User: The target is the TfoX N-terminal domain-containing protein from Opitutaceae, possibly just one domain of it: MKTPKPTNRHLWLLDPLADEPTLIVRSMFVGQAVYLDGRMVLYLADRAEPWRGVCVPMERDQHPALIAELPALAPHPELPKWLYLPESADTFERDAEWLVSRIQARDSRIGITPTPKKPKRHNPLEQNAGL

The starting design is an 80-residue minibinder: SDEDEKLGFSPEAVEEIWDIVDEMGDLMQDVYYFDDPEEKRRMIRRLKELIAEGKRRFPGSLRMQRMIRFAEKFIREMEQ

Modelled complex:
Amino acid sequence: MKTPKPTNRHLWLLDPLADEPTLIVRSMFVGQAVYLDGRMVLYLADRAEPWRGVCVPMERDQHPALIAELPALAPHPELPKWLYLPESADTFERDAEWLVSRIQARDSRIGITPTPKKPKRHNPLEQNAGL
Amino acid sequence: SDEDEKLGFSPEAVEEIWDIVDEMGDLMQDVYYFDDPEEKRRMIRRLKELIAEGKRRFPGSLRMQRMIRFAEKFIREMEQ
Repeated sequence: MKTPKPTNRHLWLLDPLADEPTLIVRSMFVGQAVYLDGRMVLYLADRAEPWRGVCVPMERDQHPALIAELPALAPHPELPKWLYLPESADTFERDAEWLVSRIQARDSRIGITPTPKKPKRHNPLEQNAGL
Repeated sequence: SDEDEKLGFSPEAVEEIWDIVDEMGDLMQDVYYFDDPEEKRRMIRRLKELIAEGKRRFPGSLRMQRMIRFAEKFIREMEQ
């Protein structure tokens, strides 16, 4: 028995990624976390503001470049490392589709690698650091 | 332009606040990716340590206050 699919209203945005062999979608908090190539690239939320729209996980130093291309993006008010595109934005669907096209193209500005990609610390050194 | 700088925090303190806030966000983001319960527990423990550090070092920071409020809600939901 497979895990039931979430009923998030924004899941249609992922249709262009449906054939990507590394796509993973998981429930996370009140929404859906989207991973591609082991990187978290999108978060879909359909609750009340400020969790109604899409969030873009990314390094903060990439914020200005992406905001310049999509001025409706802004740091999320509760998790400011993520950029947020609210559903209420006048151009929400077009801008969200643009973001997905960038994700499909592997835009290096978008995404955060979970812990295994943090600076390698060879824990044998810490385990033998006193050795 | 930084809200904490407007409250009188030095540029160095603002940078430290952001460092803590960023690590907290990384932990909350990462805890759902891994299925290992022990690793999740270590991440939640680290998140709690950062909450305590933020409360101790930067109690007047607006950015820290909002992130702590969010992180505490996150922990409550994870531990239910």

Where does it sit?

Model: Mainly its second and fourth helices meet target loops around Phe29, Pro77 to Trp82 and Pro114 to Lys117, along with the target's strand residues Arg26, Met28 and Tyr35 and helical Arg60. Every structure and outcome here is computed, not measured.

User: Binder Asp26 salt-bridges target Lys81, while binder Tyr33 packs against target Tyr35 and Pro114 and hydrogen-bonds through its backbone to Arg26. Are Asp26→Glu and Tyr33→Gln likely to strengthen binding?

Model: No, they are predicted to weaken it. Glu26 keeps the bridge but nears target Glu59, and Gln33 loses the hydrogen bond as the binder shifts. Charge repulsion and the missing ring may both matter.

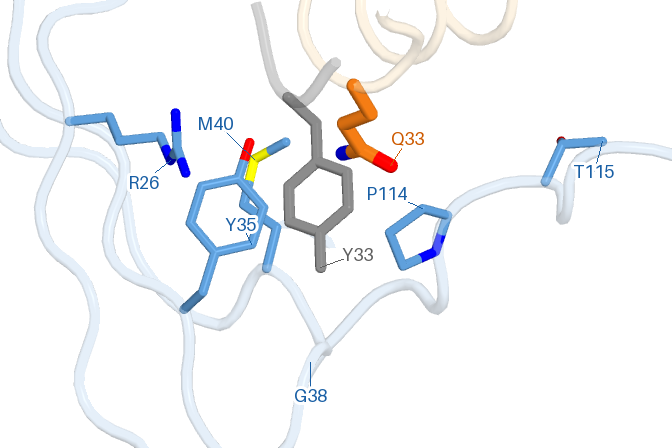
Tyr33→Gln near target Arg26, Tyr35 and Pro114, with the old side chain gray, the new one orange and target residues blue. These views use one predicted model apiece and draw its polar contacts as dashes; some don't hold up in repeat predictions, and the text doesn't count them.

User: What does Tyr33→Asn do to affinity, paired with Glu77→Lys, which replaces a fourth-helix residue touching target Phe29?

Model: It reduces predicted affinity. Lys77 keeps that contact and Asn33 hydrogen-bonds to target Tyr35, but binder Asp30 and Phe34 again leave target Pro114. Tyr33's ring may hold this region in place.

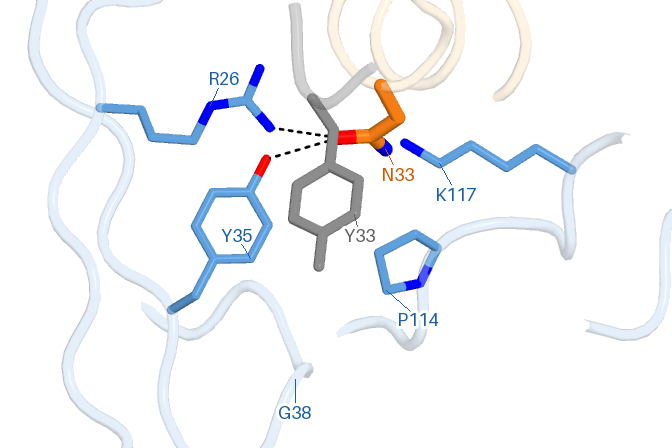
Tyr33→Asn near target Arg26, Tyr35 and Pro114.

User: In the second helix, Trp18 rests on target Arg60 and Pro80, and Gly25 grazes target Leu79. With Trp18→Gln and Gly25→Gln, should we expect improvement?

Model: Yes, a large improvement is expected, and this mutant becomes the running best. Gln18 retains only target Arg60. Gln25 lies against target Leu79 and Lys81 and hydrogen-bonds to the latter's backbone, plausibly filling space that glycine leaves empty, though neither mutation is tested alone.

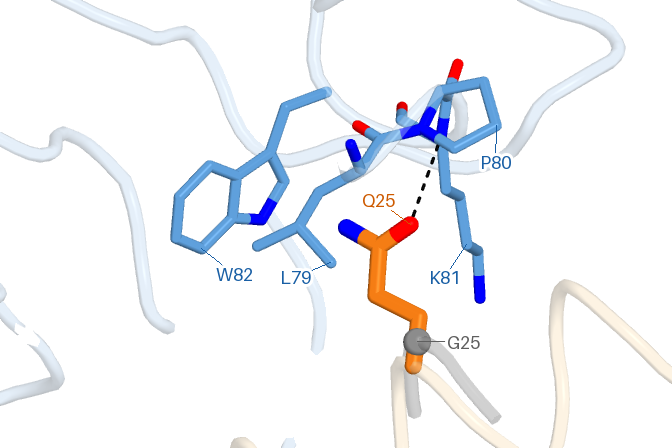
Gly25→Gln beside target Leu79 to Trp82.

User: Binder Tyr32 contacts target Met28 and Phe29, hydrogen-bonding to the latter's backbone. Third-helix Arg42 brushes target Lys117. Could Tyr32→Asp and Arg42→Trp weaken the interaction?

Model: Yes, greatly, by prediction. No reliable binding arrangement emerges. A short, charged side chain probably suits that hydrophobic patch poorly.

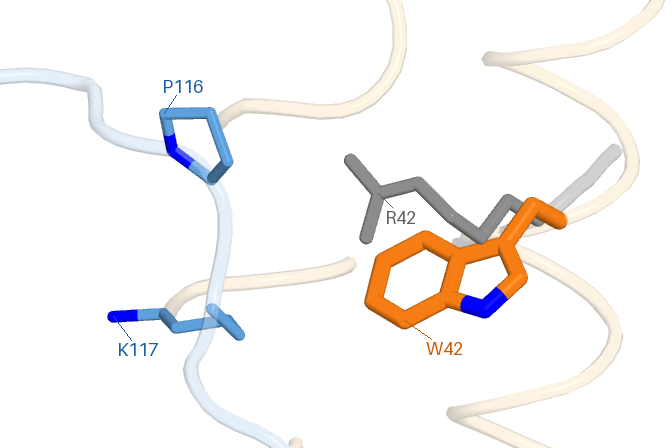
Arg42→Trp, overlaid on the earlier pose, near target Pro116 and Lys117.

User: Binder Phe70 nestles among target Phe29, Trp51, Glu78 and Leu79. Does Phe70→Ile make it stickier, alongside Asp26→Asn at the Lys81 bridge and the non-contacting Arg46→His and Glu53→Tyr?

Model: No, it is modelled as far less sticky. Ile70 reaches neither target ring, and Asn26 offers only a hydrogen bond in place of the salt bridge. Both losses may contribute.

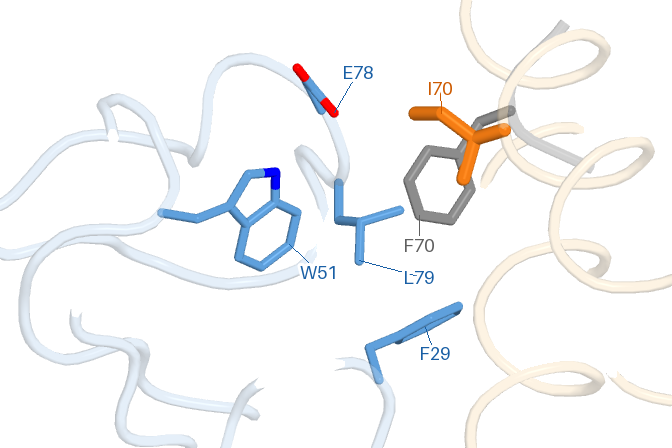
Phe70→Ile among target Phe29, Trp51, Glu78 and Leu79.

User: Binder Val21 touches target Pro80, loop residue Phe34 covers target Pro114 to Pro116, Asp35 pairs with target Arg26, and Glu49 has no partner. Are Val21→Thr, Phe34→Tyr, Asp35→Met and Glu49→Arg likely to strengthen binding?

Model: No, weaker binding is predicted. Tyr34 hydrogen-bonds to the backbone of target Thr115, but Thr21 loses its contact and Met35 cannot form a salt bridge, which may outweigh the gain.

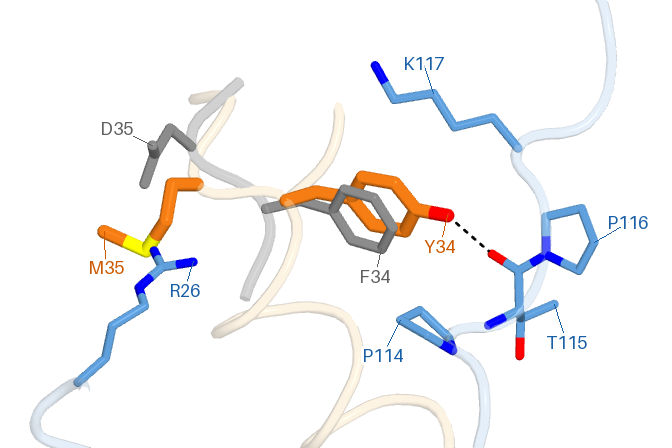
Phe34→Tyr and Asp35→Met near target Arg26 and Pro114 to Lys117.

User: What do Gln25→Asp and Asp35→Arg, at the contacts with target Lys81 and Arg26 respectively, do to affinity?

Model: Predicted affinity falls sharply, and the complex has no dependable pose. Asp25 may be too short to replace glutamine, and Arg35 would likely repel target Arg26.

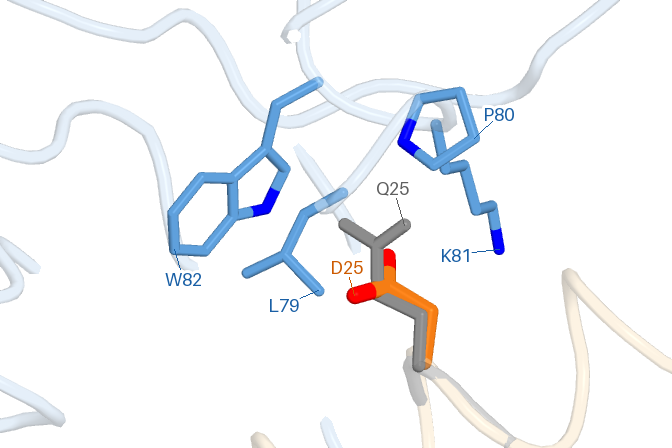
Gln25→Asp, overlaid on the earlier pose, beside target Leu79 to Trp82.

User: Binder Asp22 salt-bridges target Arg60 and touches Lys81; binder Glu23 skims target Lys117. Should we expect improvement from Asp22→Gln and Glu23→Asp?

Model: No, expect a decline. Gln22 keeps both neighbors but loses the bridge, and Asp23 makes no lasting contact. This basic patch seems to prefer an acid.

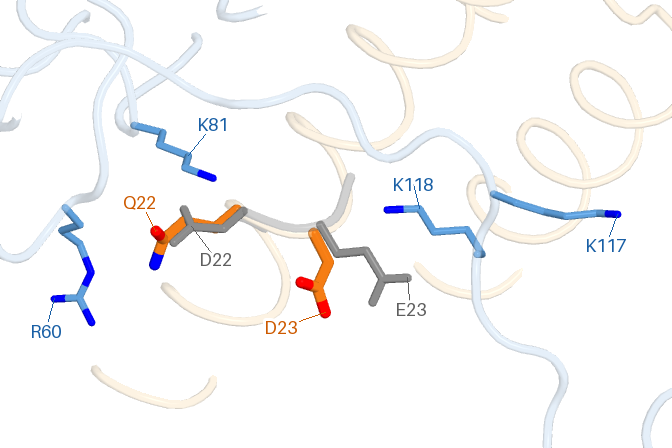
Asp22→Gln and Glu23→Asp near target Arg60, Lys81 and Lys117.

User: Binder Gln25 and Asp26 both hold target Lys81, Leu27 has no steady contact, and Phe74 meets target Phe29. Could Gln25→Met, Asp26→Glu, Leu27→Phe and Phe74→Tyr weaken the interaction?

Model: Yes, a large weakening is predicted. Tyr74 keeps its contact, but the binder shifts, Met25 lies on target Leu79 and Trp82, and Glu26 loses the bridge. Releasing target Lys81 is a plausible cause.

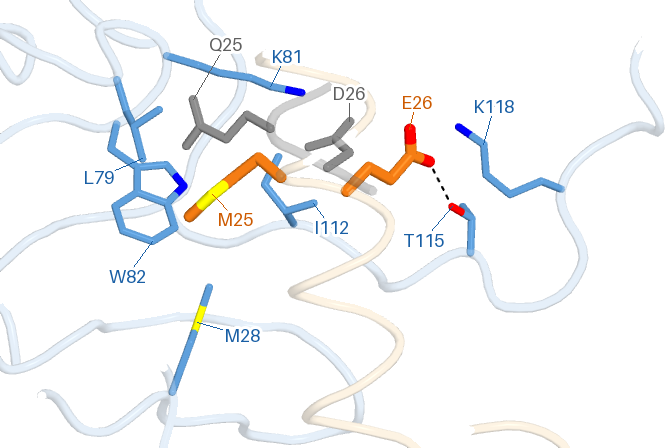
Gln25→Met and Asp26→Glu near target Leu79, Lys81, Trp82 and Thr115.

User: Binder Asp30 leans on target Pro114, and Tyr32 on target Met28 and Phe29. Do Asp30→Ile and Tyr32→Val make it stickier?

Model: No, far less sticky in the prediction. Ile30 spreads over target Pro114 to Pro116, seemingly crowding binder Phe34. Val32 moves toward target Arg26 and Tyr35, giving up the packing and hydrogen bond with Phe29.

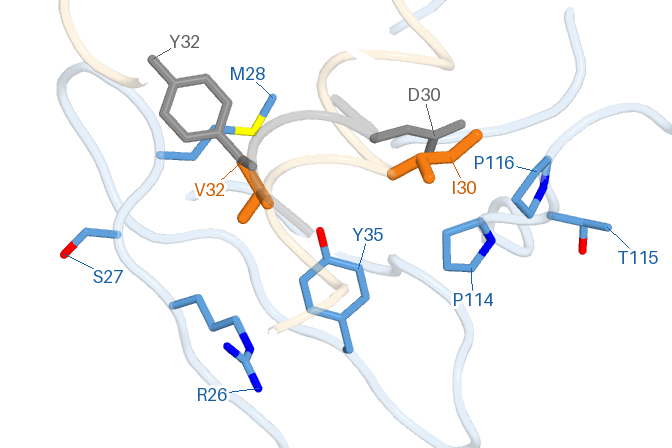
Tyr32→Val and Asp30→Ile near target Arg26, Met28, Tyr35 and Pro114 to Pro116.

User: Is Gln25→Ala, at the target's Leu79 and Lys81, likely to strengthen binding when combined with Lys6→Pro away from the interface?

Model: No, binding is predicted to be much weaker. Ala25 touches only target Lys81, without a hydrogen bond. Proline could also disturb the binder's first helix.

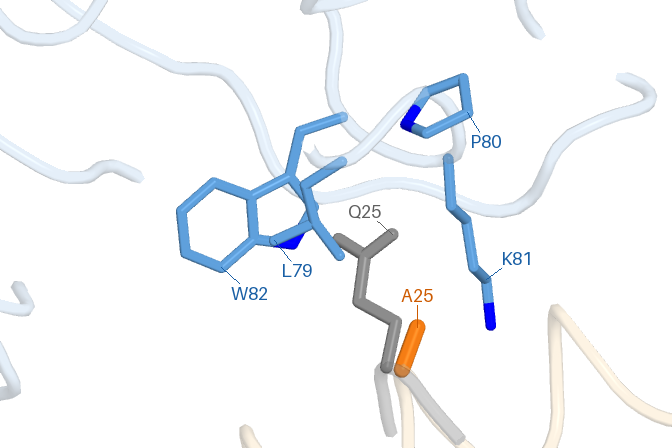
Gln25→Ala beside target Leu79 to Trp82.

User: Binder Tyr32 and Phe70 flank target Phe29, and Phe34 covers the Pro114 loop. What do Tyr32→Asp, Phe34→Met and Phe70→Met, plus the non-contacting Glu49→Asp, do to affinity?

Model: They greatly reduce computed affinity. The pose moves, Asp32 and Met34 disengage, and Met70 keeps only target Trp51 and Leu79. Losing so much aromatic surface probably explains it.

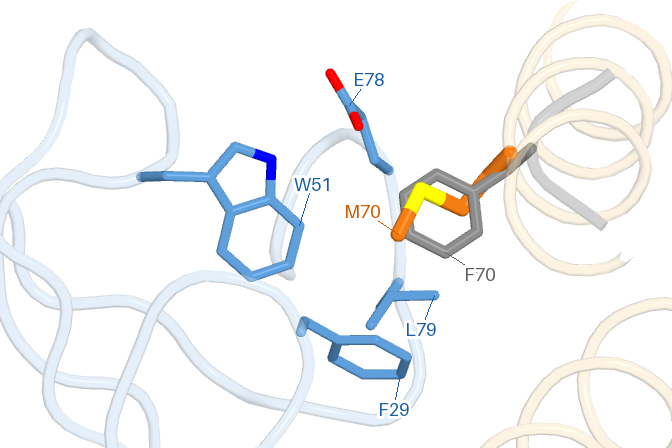
Phe70→Met among target Phe29, Trp51, Glu78 and Leu79.

User: Binder Met67 packs against target Leu79, while Asp19 has no stable partner. If we introduced Asp19→Leu and Met67→Gln, should we expect improvement?

Model: No, expect a steep decline. Neither new residue engages, and binder Gln25 slides from target Leu79 and Lys81 to Pro80. Met67 may be a hydrophobic brace for that loop.

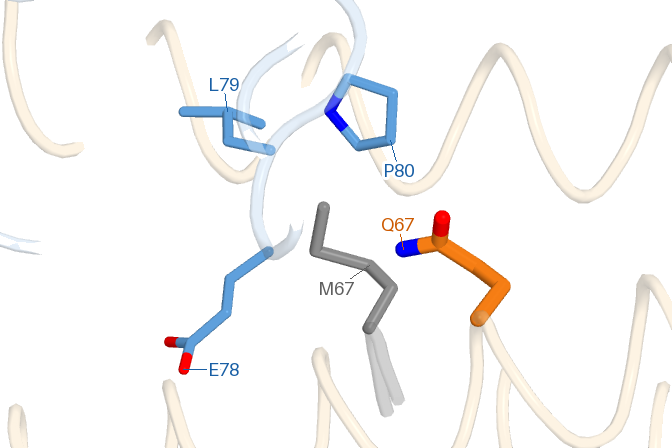
Met67→Gln near target Glu78, Leu79 and Pro80.

User: Could Gln25→His and Asp35→Leu, again at the contacts with target Lys81 and Arg26, weaken the interaction?

Model: Yes, severely, according to the prediction, which finds no convincing placement. Histidine may not reproduce glutamine's geometry, and leucine cannot pair with arginine's charge.

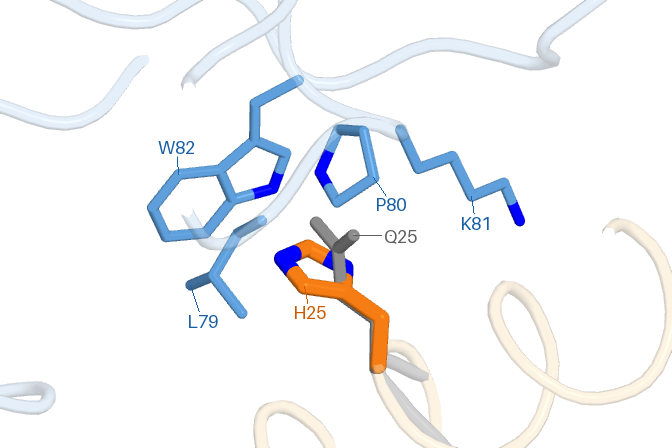
Gln25→His, overlaid on the earlier pose, beside target Leu79 to Trp82.

User: Does Gln25→Ala make the binder stickier with Met43→Leu, at a third-helix position lacking steady target contact?

Model: No, it is predicted to be much less sticky. The binder shifts, and Ala25 touches only target Leu79. Seeing this with a conservative companion mutation points toward the lost glutamine.

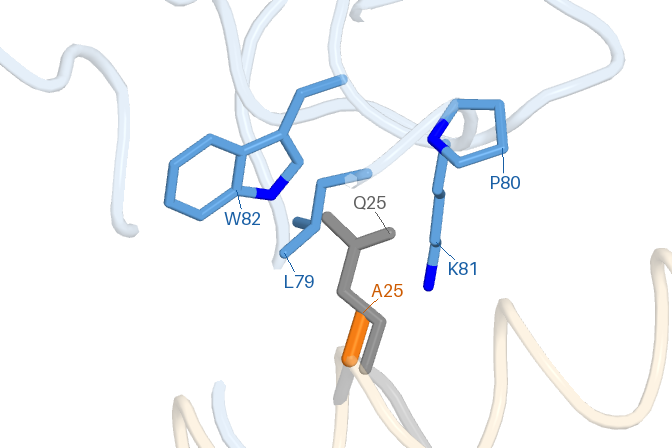
Gln25→Ala near target Leu79, Pro80, Lys81 and Trp82.

User: Binder Gln18 touches target Arg60, and binder Arg63 sits near that same positive charge. Are Gln18→Tyr and Arg63→Tyr likely to strengthen binding, with Asp35→Tyr at the Arg26 bridge and Phe70→Lys beside target Trp51?

Model: No, much weaker binding is predicted, with no trustworthy pose. Removing the bridge and putting a charge among target aromatics could each hurt.

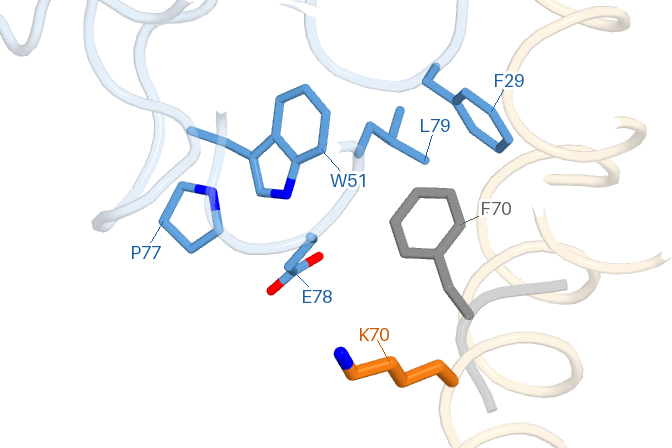
Phe70→Lys among target Phe29, Trp51 and Pro77 to Leu79.

User: Binder Gln29 touches target Met28 and hydrogen-bonds to Trp82, and binder Asp30 touches target Pro114. What do Gln29→Thr and Asp30→Asn, with the non-contacting Glu5→Ala and Ile68→Val, do to affinity?

Model: They raise predicted affinity, making this mutant the running best. Thr29 loses the hydrogen bond but packs against target Met28, Phe29 and Trp82. Binder Asn30, Gln25 and Arg63 gain hydrogen bonds to the target backbone at Thr115, Leu79 and Pro77 respectively. The fit looks closer, but no single mutation can be credited.

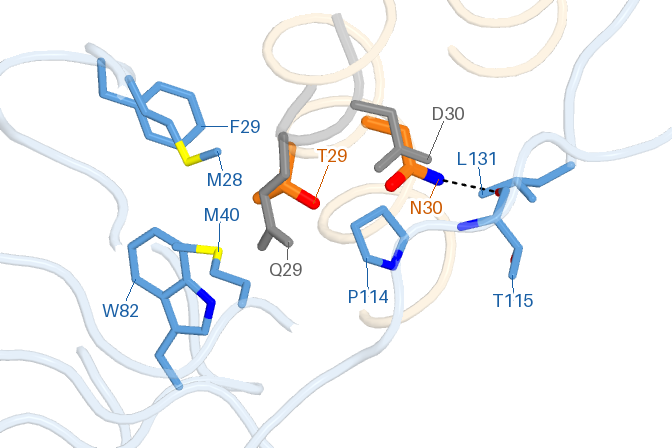
Gln29→Thr and Asp30→Asn near target Met28, Phe29, Trp82 and Thr115.

User: Binder Gln25 now bonds to the backbone of target Leu79 and Lys81, and Asn30 to that of Thr115. Should we expect improvement from Gln25→Ala and Asn30→Asp?

Model: No, expect a large decline. Asp30 keeps its hydrogen bond, whereas Ala25 loses both and the binder shifts, again implicating position 25.

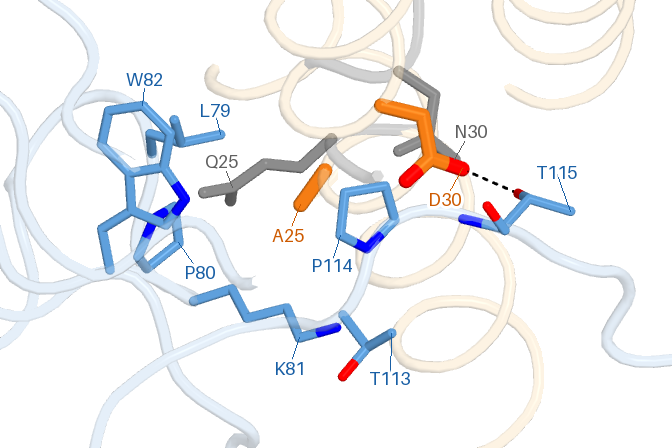
Gln25→Ala and Asn30→Asp near target Leu79 to Trp82 and Thr113 to Thr115.

User: Which design is best overall?

Model: The one carrying Glu5→Ala, Trp18→Gln, Gly25→Gln, Gln29→Thr, Asp30→Asn and Ile68→Val. It is predicted to bind far better than the start, with a confidently modelled interface: SDEDAKLGFSPEAVEEIQDIVDEMQDLMTNVYYFDDPEEKRRMIRRLKELIAEGKRRFPGSLRMQRMVRFAEKFIREMEQ

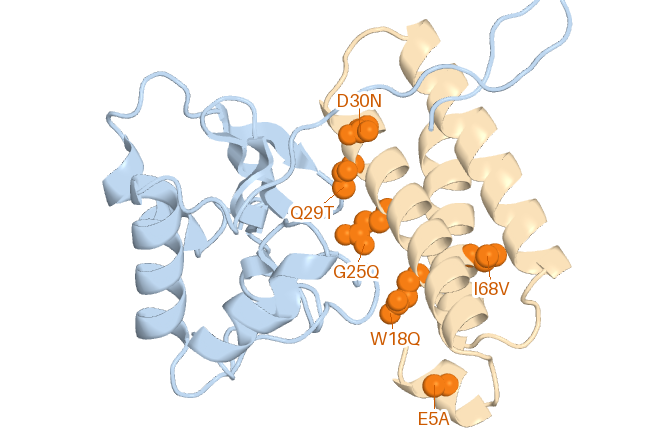
The final complex, target pale blue and binder pale orange, with side chains that differ from the start as orange spheres.

User: What does this target want from a binder?

Model: The predictions favor glutamine at binder position 25, hydrogen-bonding to the backbone of the target's Leu79 to Lys81 loop, with hydrophobic Val21 and Met67 nearby. They favor aromatics at 32, 70 and 74 around target Phe29, and at 33 and 34 against target Pro114. Aspartates at 22, 26 and 35 complement target Arg60, Lys81 and Arg26, and Thr29 and Asn30 fit well in combination.

Mutations come in groups, so individual roles remain inferences. On that basis, avoid replacing Gln25, removing those negative charges, or trading interface rings for smaller, flexible or charged side chains.